A binder at this site on a DUF402 domain-containing protein from Chloroflexota faces a mixed chemical problem. The strands present aromatic and aliphatic side chains interspersed with charged ones, next to a proline-rich loop that is partly polar and partly nonpolar.

The target sequence is: MKIGDRIQVCACKADGSVYRSWHTTIETMDANSIVTVSPLGSEMYDRKRGNIRIGHTMRSHYWFDKFYNLIELFDAQGNLSQIYINIASPPYPEEGGLCFKDYELDVFRYPPNPAKLLDEDEFAEAVITYQYTKEFQEKMYSVANEALELANGWNTKPAPDFRGEHAK

The starting nanobody (VHH) is: EVQLLESGGGEVQPGGSLRLSCAASGFTFSDADMSWYRQAPGKQREWVSEITKNGKIQYAESVKGRFTISRDNAKNTLYLQMSSLRAEDTAVYYCAKLSFDGFLPATMHWGQGTLVTVKP

A model of the two together, with the target as the first chain:
């Protein structure tokens, strides 16, 4: 994988089943992280809804040593509209791209509002379905607290510029 | 379809009190986190308070100790009791709901707002 590559990202449940997938473009990368960008109107496959188009430009941050990934959503004027953090495994290589396992907890921020933790009820159901240990549950809530701090302190860079090349 | 209808705004003297209400329909109110926002002339809309479906409450620092958020799930109504009002509290106050379907991006639903004016 290198800067400029179009890759597939798959979001999986703890049992390995894919519930979302999309294609995206590598904007930057180093030994510890990958940043991807998707223009407004990019397609995403969702297991329950089929193919959908995302109404925002997105920049996604993946860290190979973190139990979260962060998605910036930009409005049509290029301003940061929302921050969404999946509590998830570090990404791992799969054929044609990256995958991660989603652990149901999410962090959301609608700037300038404080970040909030979402889907605790979905996590409680997943504890039963996937038999998460108490140690894992404690770890995931600790990670969620880190994600809340990350979202509240996030210093966004200018939105991705897709002029000309991505309108097609 | 989500509908939010604010009421209770008006003019008040400094130090006075007002109670805002938000009548909600088009969704299961008891399952929603509900918020108040406000927008003063020439300023960006700012968050005031939130009450989650589980009853957790948070306030912006500027209103802590003066405002009380509450909800009545039987009446599908969100409330904001405002006390010790100051001139800087003058704004249009909005009821808000954040919708998640496990899907990005999330949707903010807004009411039309109710004007609160604190006389100088």
């Amino acid at each position: 994988m290198k800067i400029g590559d179009r890759i597939q990202v798959c979001a999986c449940k703890a049992d390995g089943s894919v519930y979302r997938s999309w294609h995206t473009t590598i904007e930057t990368m180093d030994a510890n992280s990958i940043v991807t960008v998707s223009p407004l109107g990019s397609e995403m496959y969702d297991r329950k809804r089929g193919n959908i188009r995302i109404g925002h430009t997105m920049r996604s941050h993946y860290w190979f040593d973190k139990f979260y990934n962060l998605i910036e959503l930009f409005d049509a004027q290029g301003n940061l509209s929302q921050i969404y953090i999946n509590i998830a495994s570090p990404p791992y290589p799969e054929e044609g791209g990256l995958c991660f396992k989603d652990y149901e907890l999410d962090v959301f921020r609608y700037p300038p509002n404080p970040a909030k933790l979402l889907d605790e009820d979905e996590f409680a159901e997943a504890v039963i379905t996937y038999q998460y240990t108490k140690e894992f549950q404690e770890k995931m809530y600790s990670v969620a607290n880190e994600a809340l701090e990350l979202a509240n302190g996030w210093n966004t860079k200018p939105a991705p510029d897709f002029r000309g090349e991505h309108a097609k | 379809e989500v509908q939010l209808l604010e009421s209770g705004g008006g003019e008040v003297q400094p130090g006075g009190s007002l109670r805002l209400s938000c009548a909600a329909s088009g969704f299961t109110f008891s399952d929603a986190d509900m918020s108040w926002y406000r927008q003063a002339p020439g300023k960006q809309r700012e968050w005031v308070s939130e009450i989650t479906k589980n009853g957790k409450i948070q306030y912006a620092e500027s209103v802590k100790g003066r405002f009380t958020i509450s909800r009545d799930n039987a009446k599908n109504t969100l409330y904001l009791q405002m006390s010790s009002l100051r001139a800087e509290d003058t704004a249009v106050y909005y009821c808000a709901k954040l919708s998640f379907d496990g899907f990005l991006p999330a949707t903010m639903h807004w009411g039309q707002g109710t004007l609160v004016t604190v006389k100088p």

All structures and binding effects described here are computed, with no experimental measurement behind them. Residues are numbered sequentially along each chain, not by an antibody scheme. Substitutions are made in the binder, and each mutant is compared with the template, the best design up to that point.

Q58R+P105I+M108R replaces CDR2 Gln58, which grazes target Pro114, and two CDR3 residues: Pro105, against target His56 and Leu73, and Met108, against target Tyr110. With these swapped in, the binder is predicted to be much stronger, and it becomes the template. Arg58 hydrogen-bonds to the target backbone at Pro114 and Ala115, and Arg108 to the backbone at Tyr110 and Pro111 as well as to Asn113. Ile105 rests on target Gly55 and His56. Satisfying the loop's carbonyls plausibly helps, although no substitution is isolated.

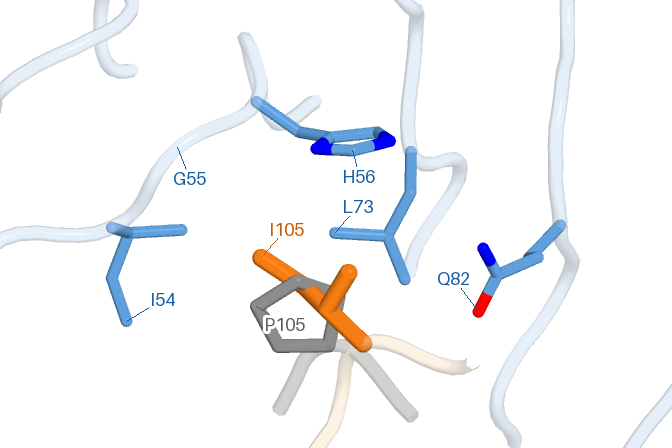
P105I near target Gly55, His56 and Leu73, with the old side chain gray, the new one orange and target residues blue. These views use one predicted model apiece and draw its polar contacts as dashes; only those that persist from model to model count as bonds in the text.

K56S+I105H alters CDR2 Lys56, salt-bridged to target Glu120, and Ile105, on target Gly55 and His56. Predicted binding is far lower. No reliable pose emerges; the lost charge pair and the more polar residue at 105 are both possible causes.

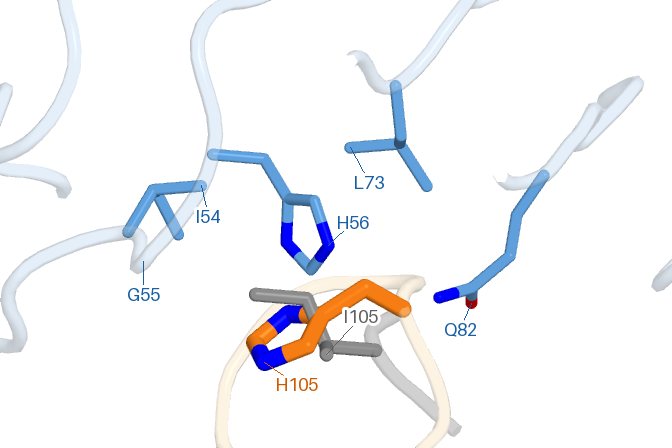
I105H beside target Gly55, His56 and Leu73.

F100R+F103L+I105P changes three CDR3 residues: Phe100 touches target Phe108, Phe103 lies against target Arg20, Met44, Ile52 and Ile54, and Ile105 meets target Gly55 and His56. Relative to the template, the mutant is expected to bind much more weakly. Its placement is uncertain, so disrupted nonpolar packing is only an inference.

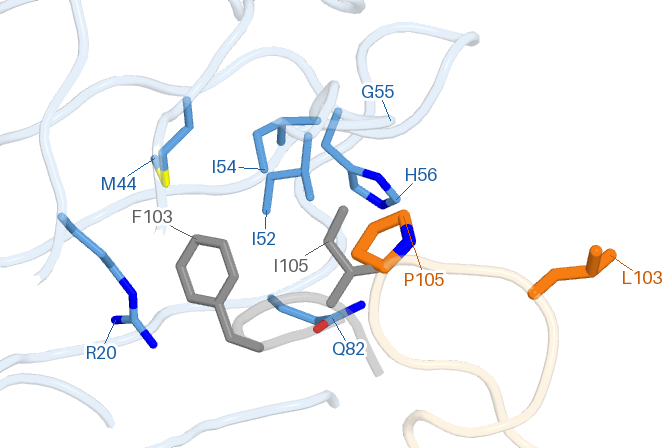
F103L+I105P overlaid on the template's pose, near target Arg20, Ile52 and His56.

R58T+F103Y+A106N affects Arg58, bonded to the target backbone, Phe103, in the patch around target Ile52, and CDR3 Ala106, which touches target Phe108 and Tyr110 while its backbone bonds to target Gln82. Predicted affinity is severely compromised. No convincing complex results, but threonine probably cannot match arginine's reach, and asparagine may crowd the aromatic rings.

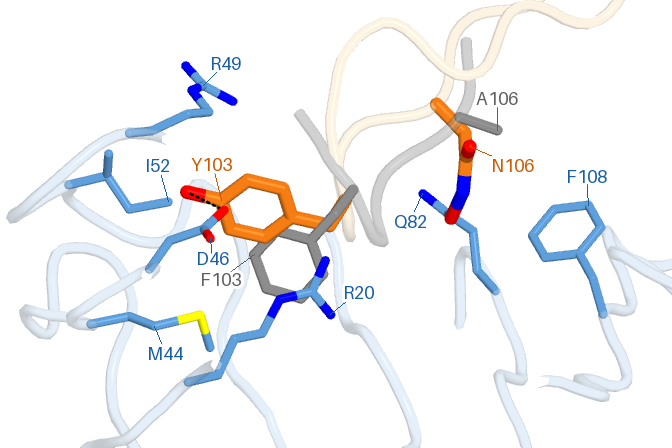
F103Y+A106N with target Arg20, Ile52, Gln82 and Phe108.

R58S+I105F+R108F exchanges both backbone-bonding arginines and the isoleucine beside target His56. The mutant binds far worse in the model. Phe105 and Phe108 of the binder still touch target His56 and Tyr110, respectively, but Ser58 makes no lasting contact, and the salt bridge to target Glu120 disappears. Packing alone apparently cannot replace the arginines' hydrogen bonds.

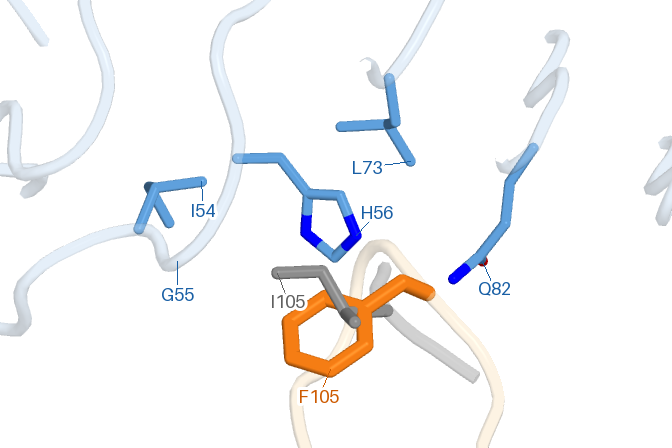
I105F next to target Gly55, His56 and Leu73.

E50N+A106H replaces CDR2 Glu50, paired with target Lys116, and Ala106, against target Phe108 and Tyr110. The prediction flags a large affinity loss. The binding mode is unresolved; asparagine gives up the charge, and histidine may be too bulky for alanine's space.

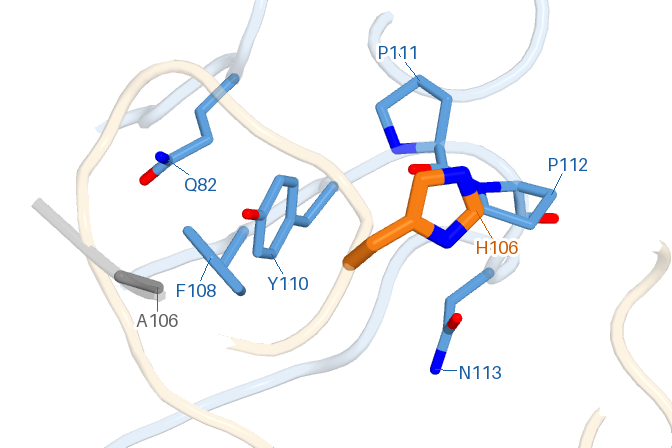
A106H superimposed on the template's pose, with target Gln82, Phe108 and Tyr110.

F103L+I105P exchanges the ring that lies on target Arg20, Met44, Ile52 and Ile54, and the isoleucine at target Gly55 and His56. With this pair in place, the binder ends up much weaker by prediction, with no trustworthy pose. The pair thus does harm even without F100R. Proline at 105 is compatible with the starting complex, so the trouble may lie in leucine's shape or in the combination.

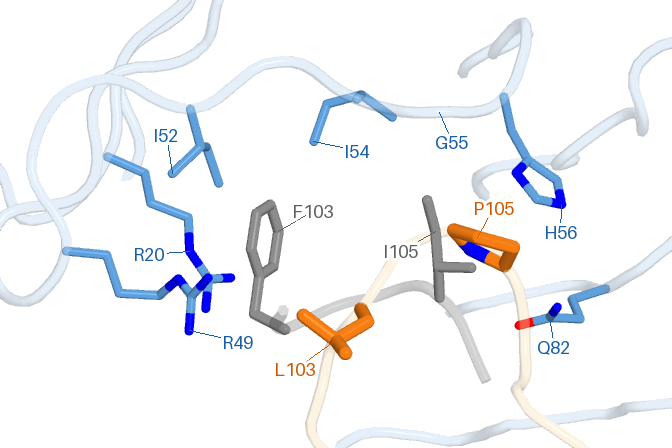
F103L+I105P laid over the template's pose, beside target Arg20, Arg49, Ile52 and His56.

E50W+R58S changes the glutamate paired with target Lys116, along with the arginine bonded to target Pro114 and Ala115. For this mutant, computed binding is lower. Trp50 lies across target Asn113, Pro114 and Lys116, whereas Ser58 finds no stable partner. The indole's packing may partly offset the missing polar bonds.

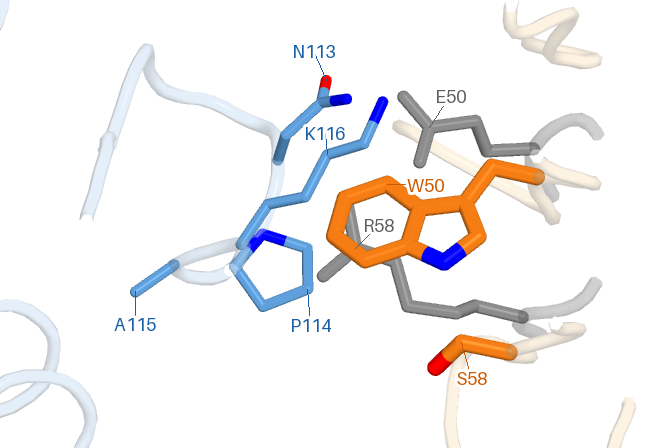
E50W+R58S along target Asn113, Pro114, Ala115 and Lys116.

I105H+T107W alters Ile105, on target Gly55 and His56, and CDR3 Thr107, which only brushes target Tyr110. Against the template, the mutant is predicted to bind much more weakly, and no dependable pose is found. Both His105 mutants fare badly, which casts suspicion on that residue, though each carries another change.

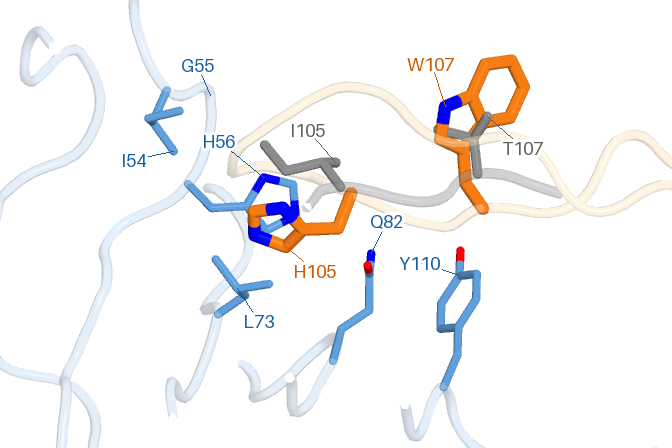
I105H+T107W overlaid on the template's pose, near target His56, Leu73 and Tyr110.

D33E+L98I modifies CDR1 Asp33, salt-bridged to target Lys116, and CDR3 Leu98, against target Tyr110. Predicted affinity is improved, and both substitutions pass into the template. Glu33 and Ile98 keep the same partners, while the backbone of binder Ala106 gains a hydrogen bond to target Tyr110. The longer acid may reach the lysine more comfortably, or isoleucine may settle CDR3; their contributions cannot be separated.

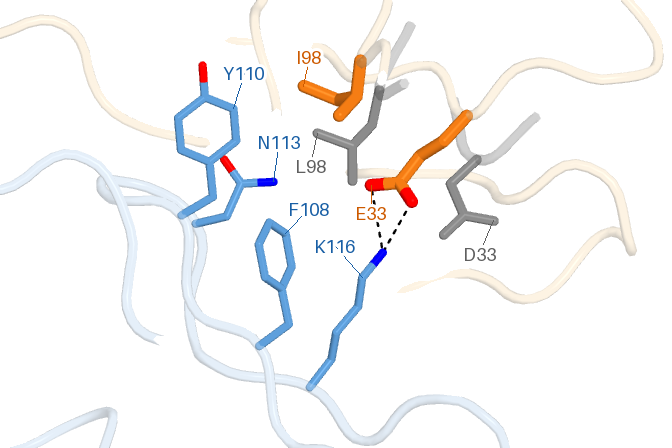
D33E+L98I with target Phe108, Tyr110, Asn113 and Lys116.

D101M+R108V replaces CDR3 Asp101, in marginal contact with target Arg49, and Arg108, hydrogen-bonded to target Tyr110, Pro111 and Asn113. The mutant is expected to bind far worse. Its contacts cannot be assigned, but valine's side chain donates no hydrogen bonds, which probably leaves the target loop without an anchor.

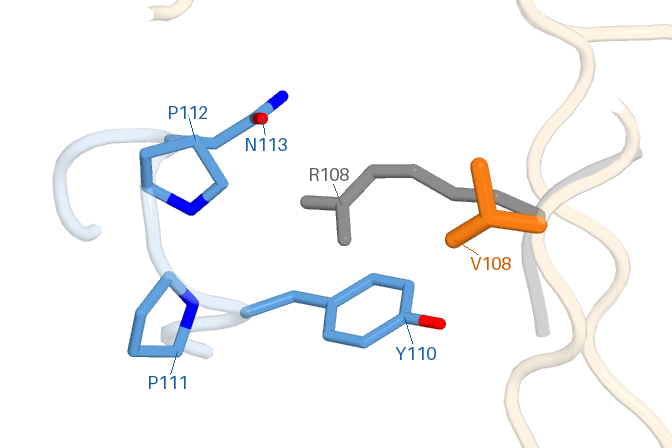
R108V superimposed on the template's pose, along target Tyr110, Pro111, Pro112 and Asn113.

E33D+S35R+A106H changes Glu33, paired with target Lys116, CDR1 Ser35, which skims target Asn113, and Ala106, seated against target Gln82, Phe108 and Tyr110. The calculation signals a large loss of affinity and gives no settled complex. Aspartate forms the salt bridge in earlier templates, so the two enlarged side chains are likelier culprits. Every mutant with a bigger residue at 106 has fared poorly, consistent with a tight space.

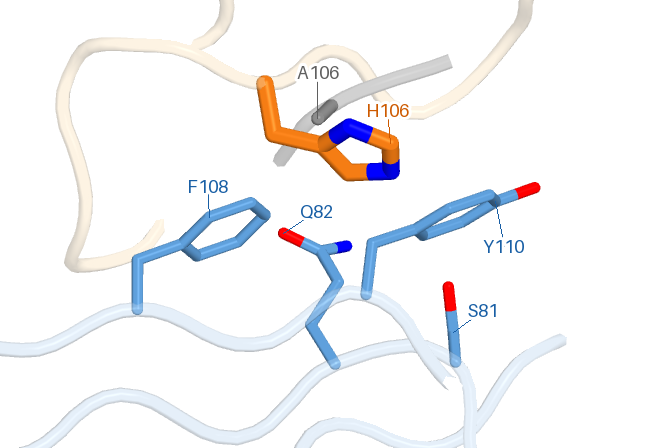
A106H near target Ser81, Gln82, Phe108 and Tyr110.

E33W+F103Q+R108M alters the glutamate facing target Lys116, the phenylalanine in the patch around target Ile52, and the arginine bonded to target Tyr110, Pro111 and Asn113. Swapping these in yields a much weaker predicted binder. The pose is indeterminate, and the loss of a charge pair, of nonpolar surface and of hydrogen-bond donors could each contribute.

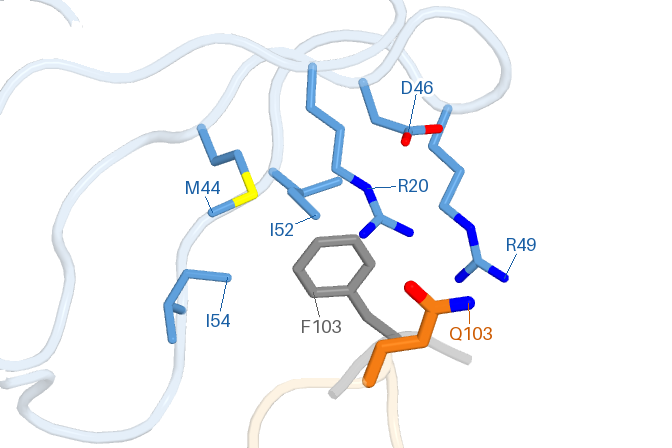
F103Q laid over the template's pose, among target Arg20, Met44, Ile52 and Ile54.

G102K+R108E affects CDR3 Gly102, whose backbone bonds to target Arg49, and Arg108, on the proline-rich loop. For this pair, modelled binding is much lower. No clear placement is obtained, but lysine may be repelled by target Arg20 and Arg49, and glutamate is a poor partner for backbone carbonyls.

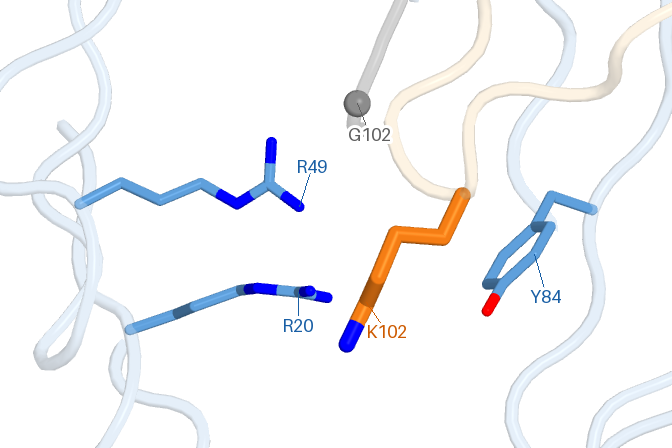
G102K overlaid on the template's pose, with target Arg20, Arg49 and Tyr84.

F100D+R108L exchanges Phe100, resting on target Phe108, and the same loop-bound arginine. Compared with the template, the mutant binds far more weakly in the prediction, and its pose shifts. Asp100 hydrogen-bonds to target Tyr84 but sits close to the like charges of target Asp106 and Asp119. Leu108 contacts target Phe108 and Tyr110 without polar bonds, and framework Tyr37 loses its hold on target Asn113. Repulsion and the loss of the loop anchor are plausible causes.

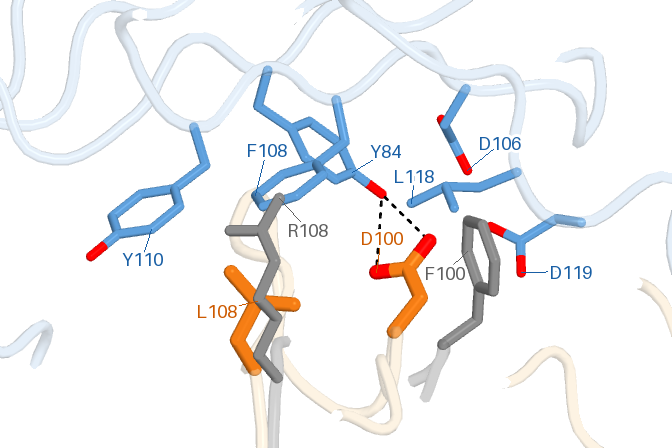
F100D+R108L, with the template laid onto the new pose, near target Tyr84, Asp106, Tyr110 and Asp119.

R58E+I98V+L104V replaces Arg58, bonded to target Pro114 and Ala115, Ile98, against target Tyr110, and CDR3 Leu104, against target Tyr84. Computed affinity is severely compromised, and the geometry remains uncertain. Glutamate cannot donate arginine's hydrogen bonds, and the shorter valines may fall short of the tyrosines.

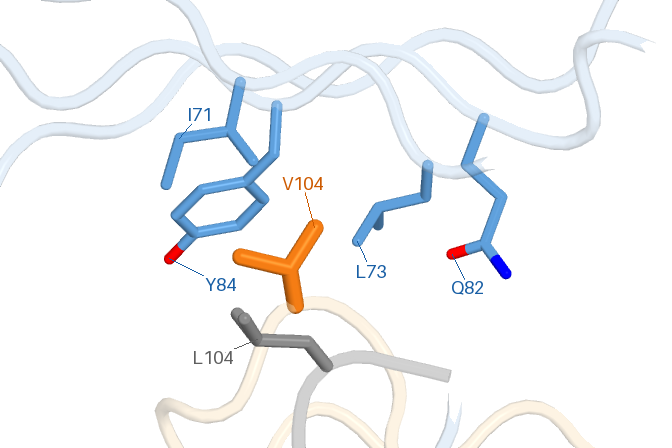
L104V beside target Ile71, Leu73, Gln82 and Tyr84.

F29I+F103V changes CDR1 Phe29, which has no persistent contact with the target, and Phe103, on target Arg20, Met44, Ile52 and Ile54. The mutant is predicted to bind better and becomes the template. Ile29 likewise stays off the target, while Val103 lies against target Arg20, Arg49 and Ile52. These contacts do not readily explain the gain. A compact, β-branched residue might suit CDR3 better than leucine, tyrosine or glutamine, but none is tested alone, and Ile29 could act indirectly.

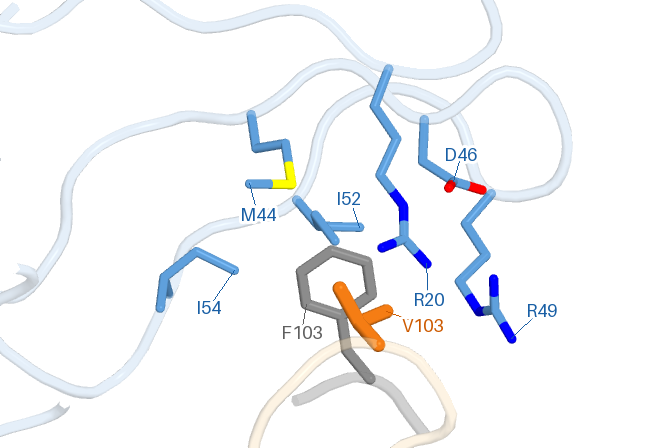
F103V among target Arg20, Met44, Arg49 and Ile52.

The best design overall carries F29I+D33E+Q58R+L98I+F103V+P105I+M108R. It is predicted to bind far better than the starting nanobody, and its interface is modelled with confidence.

Its sequence is: EVQLLESGGGEVQPGGSLRLSCAASGFTISDAEMSWYRQAPGKQREWVSEITKNGKIRYAESVKGRFTISRDNAKNTLYLQMSSLRAEDTAVYYCAKISFDGVLIATRHWGQGTLVTVKP

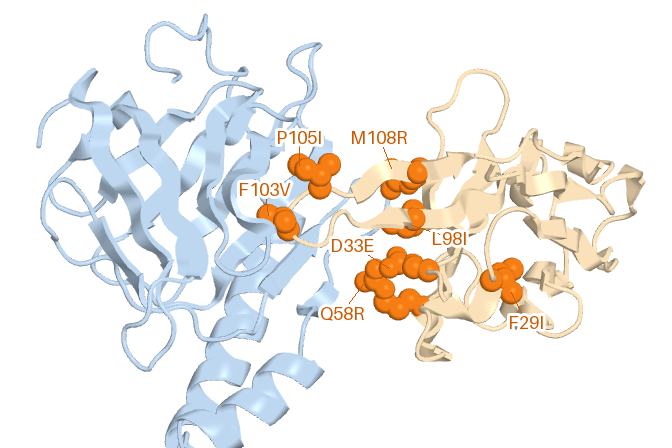
The whole final complex, with the target pale blue, the binder pale orange and side chains that differ from the start as orange spheres.

The predictions favor a binder that holds the target's proline-rich loop with long hydrogen-bond donors. Binder Arg58 and Arg108 reach its backbone, while Ser35, Tyr37 and Glu50 bond to target Asn113 and Trp47 lies along the loop. They also favor complementary charges: glutamates at 33 and 50 for target Lys116, and lysine at 56 for target Glu120. In CDR3, the preferred residues are aliphatic at 98, 103, 104 and 105, and small at 102 and 106, where the backbone makes the hydrogen bonds. Because substitutions always come in groups, the cautions are inferences: avoid replacing either arginine, enlarging 106, putting histidine at 105, or bringing like charges together through an acid at 100 or a base at 102.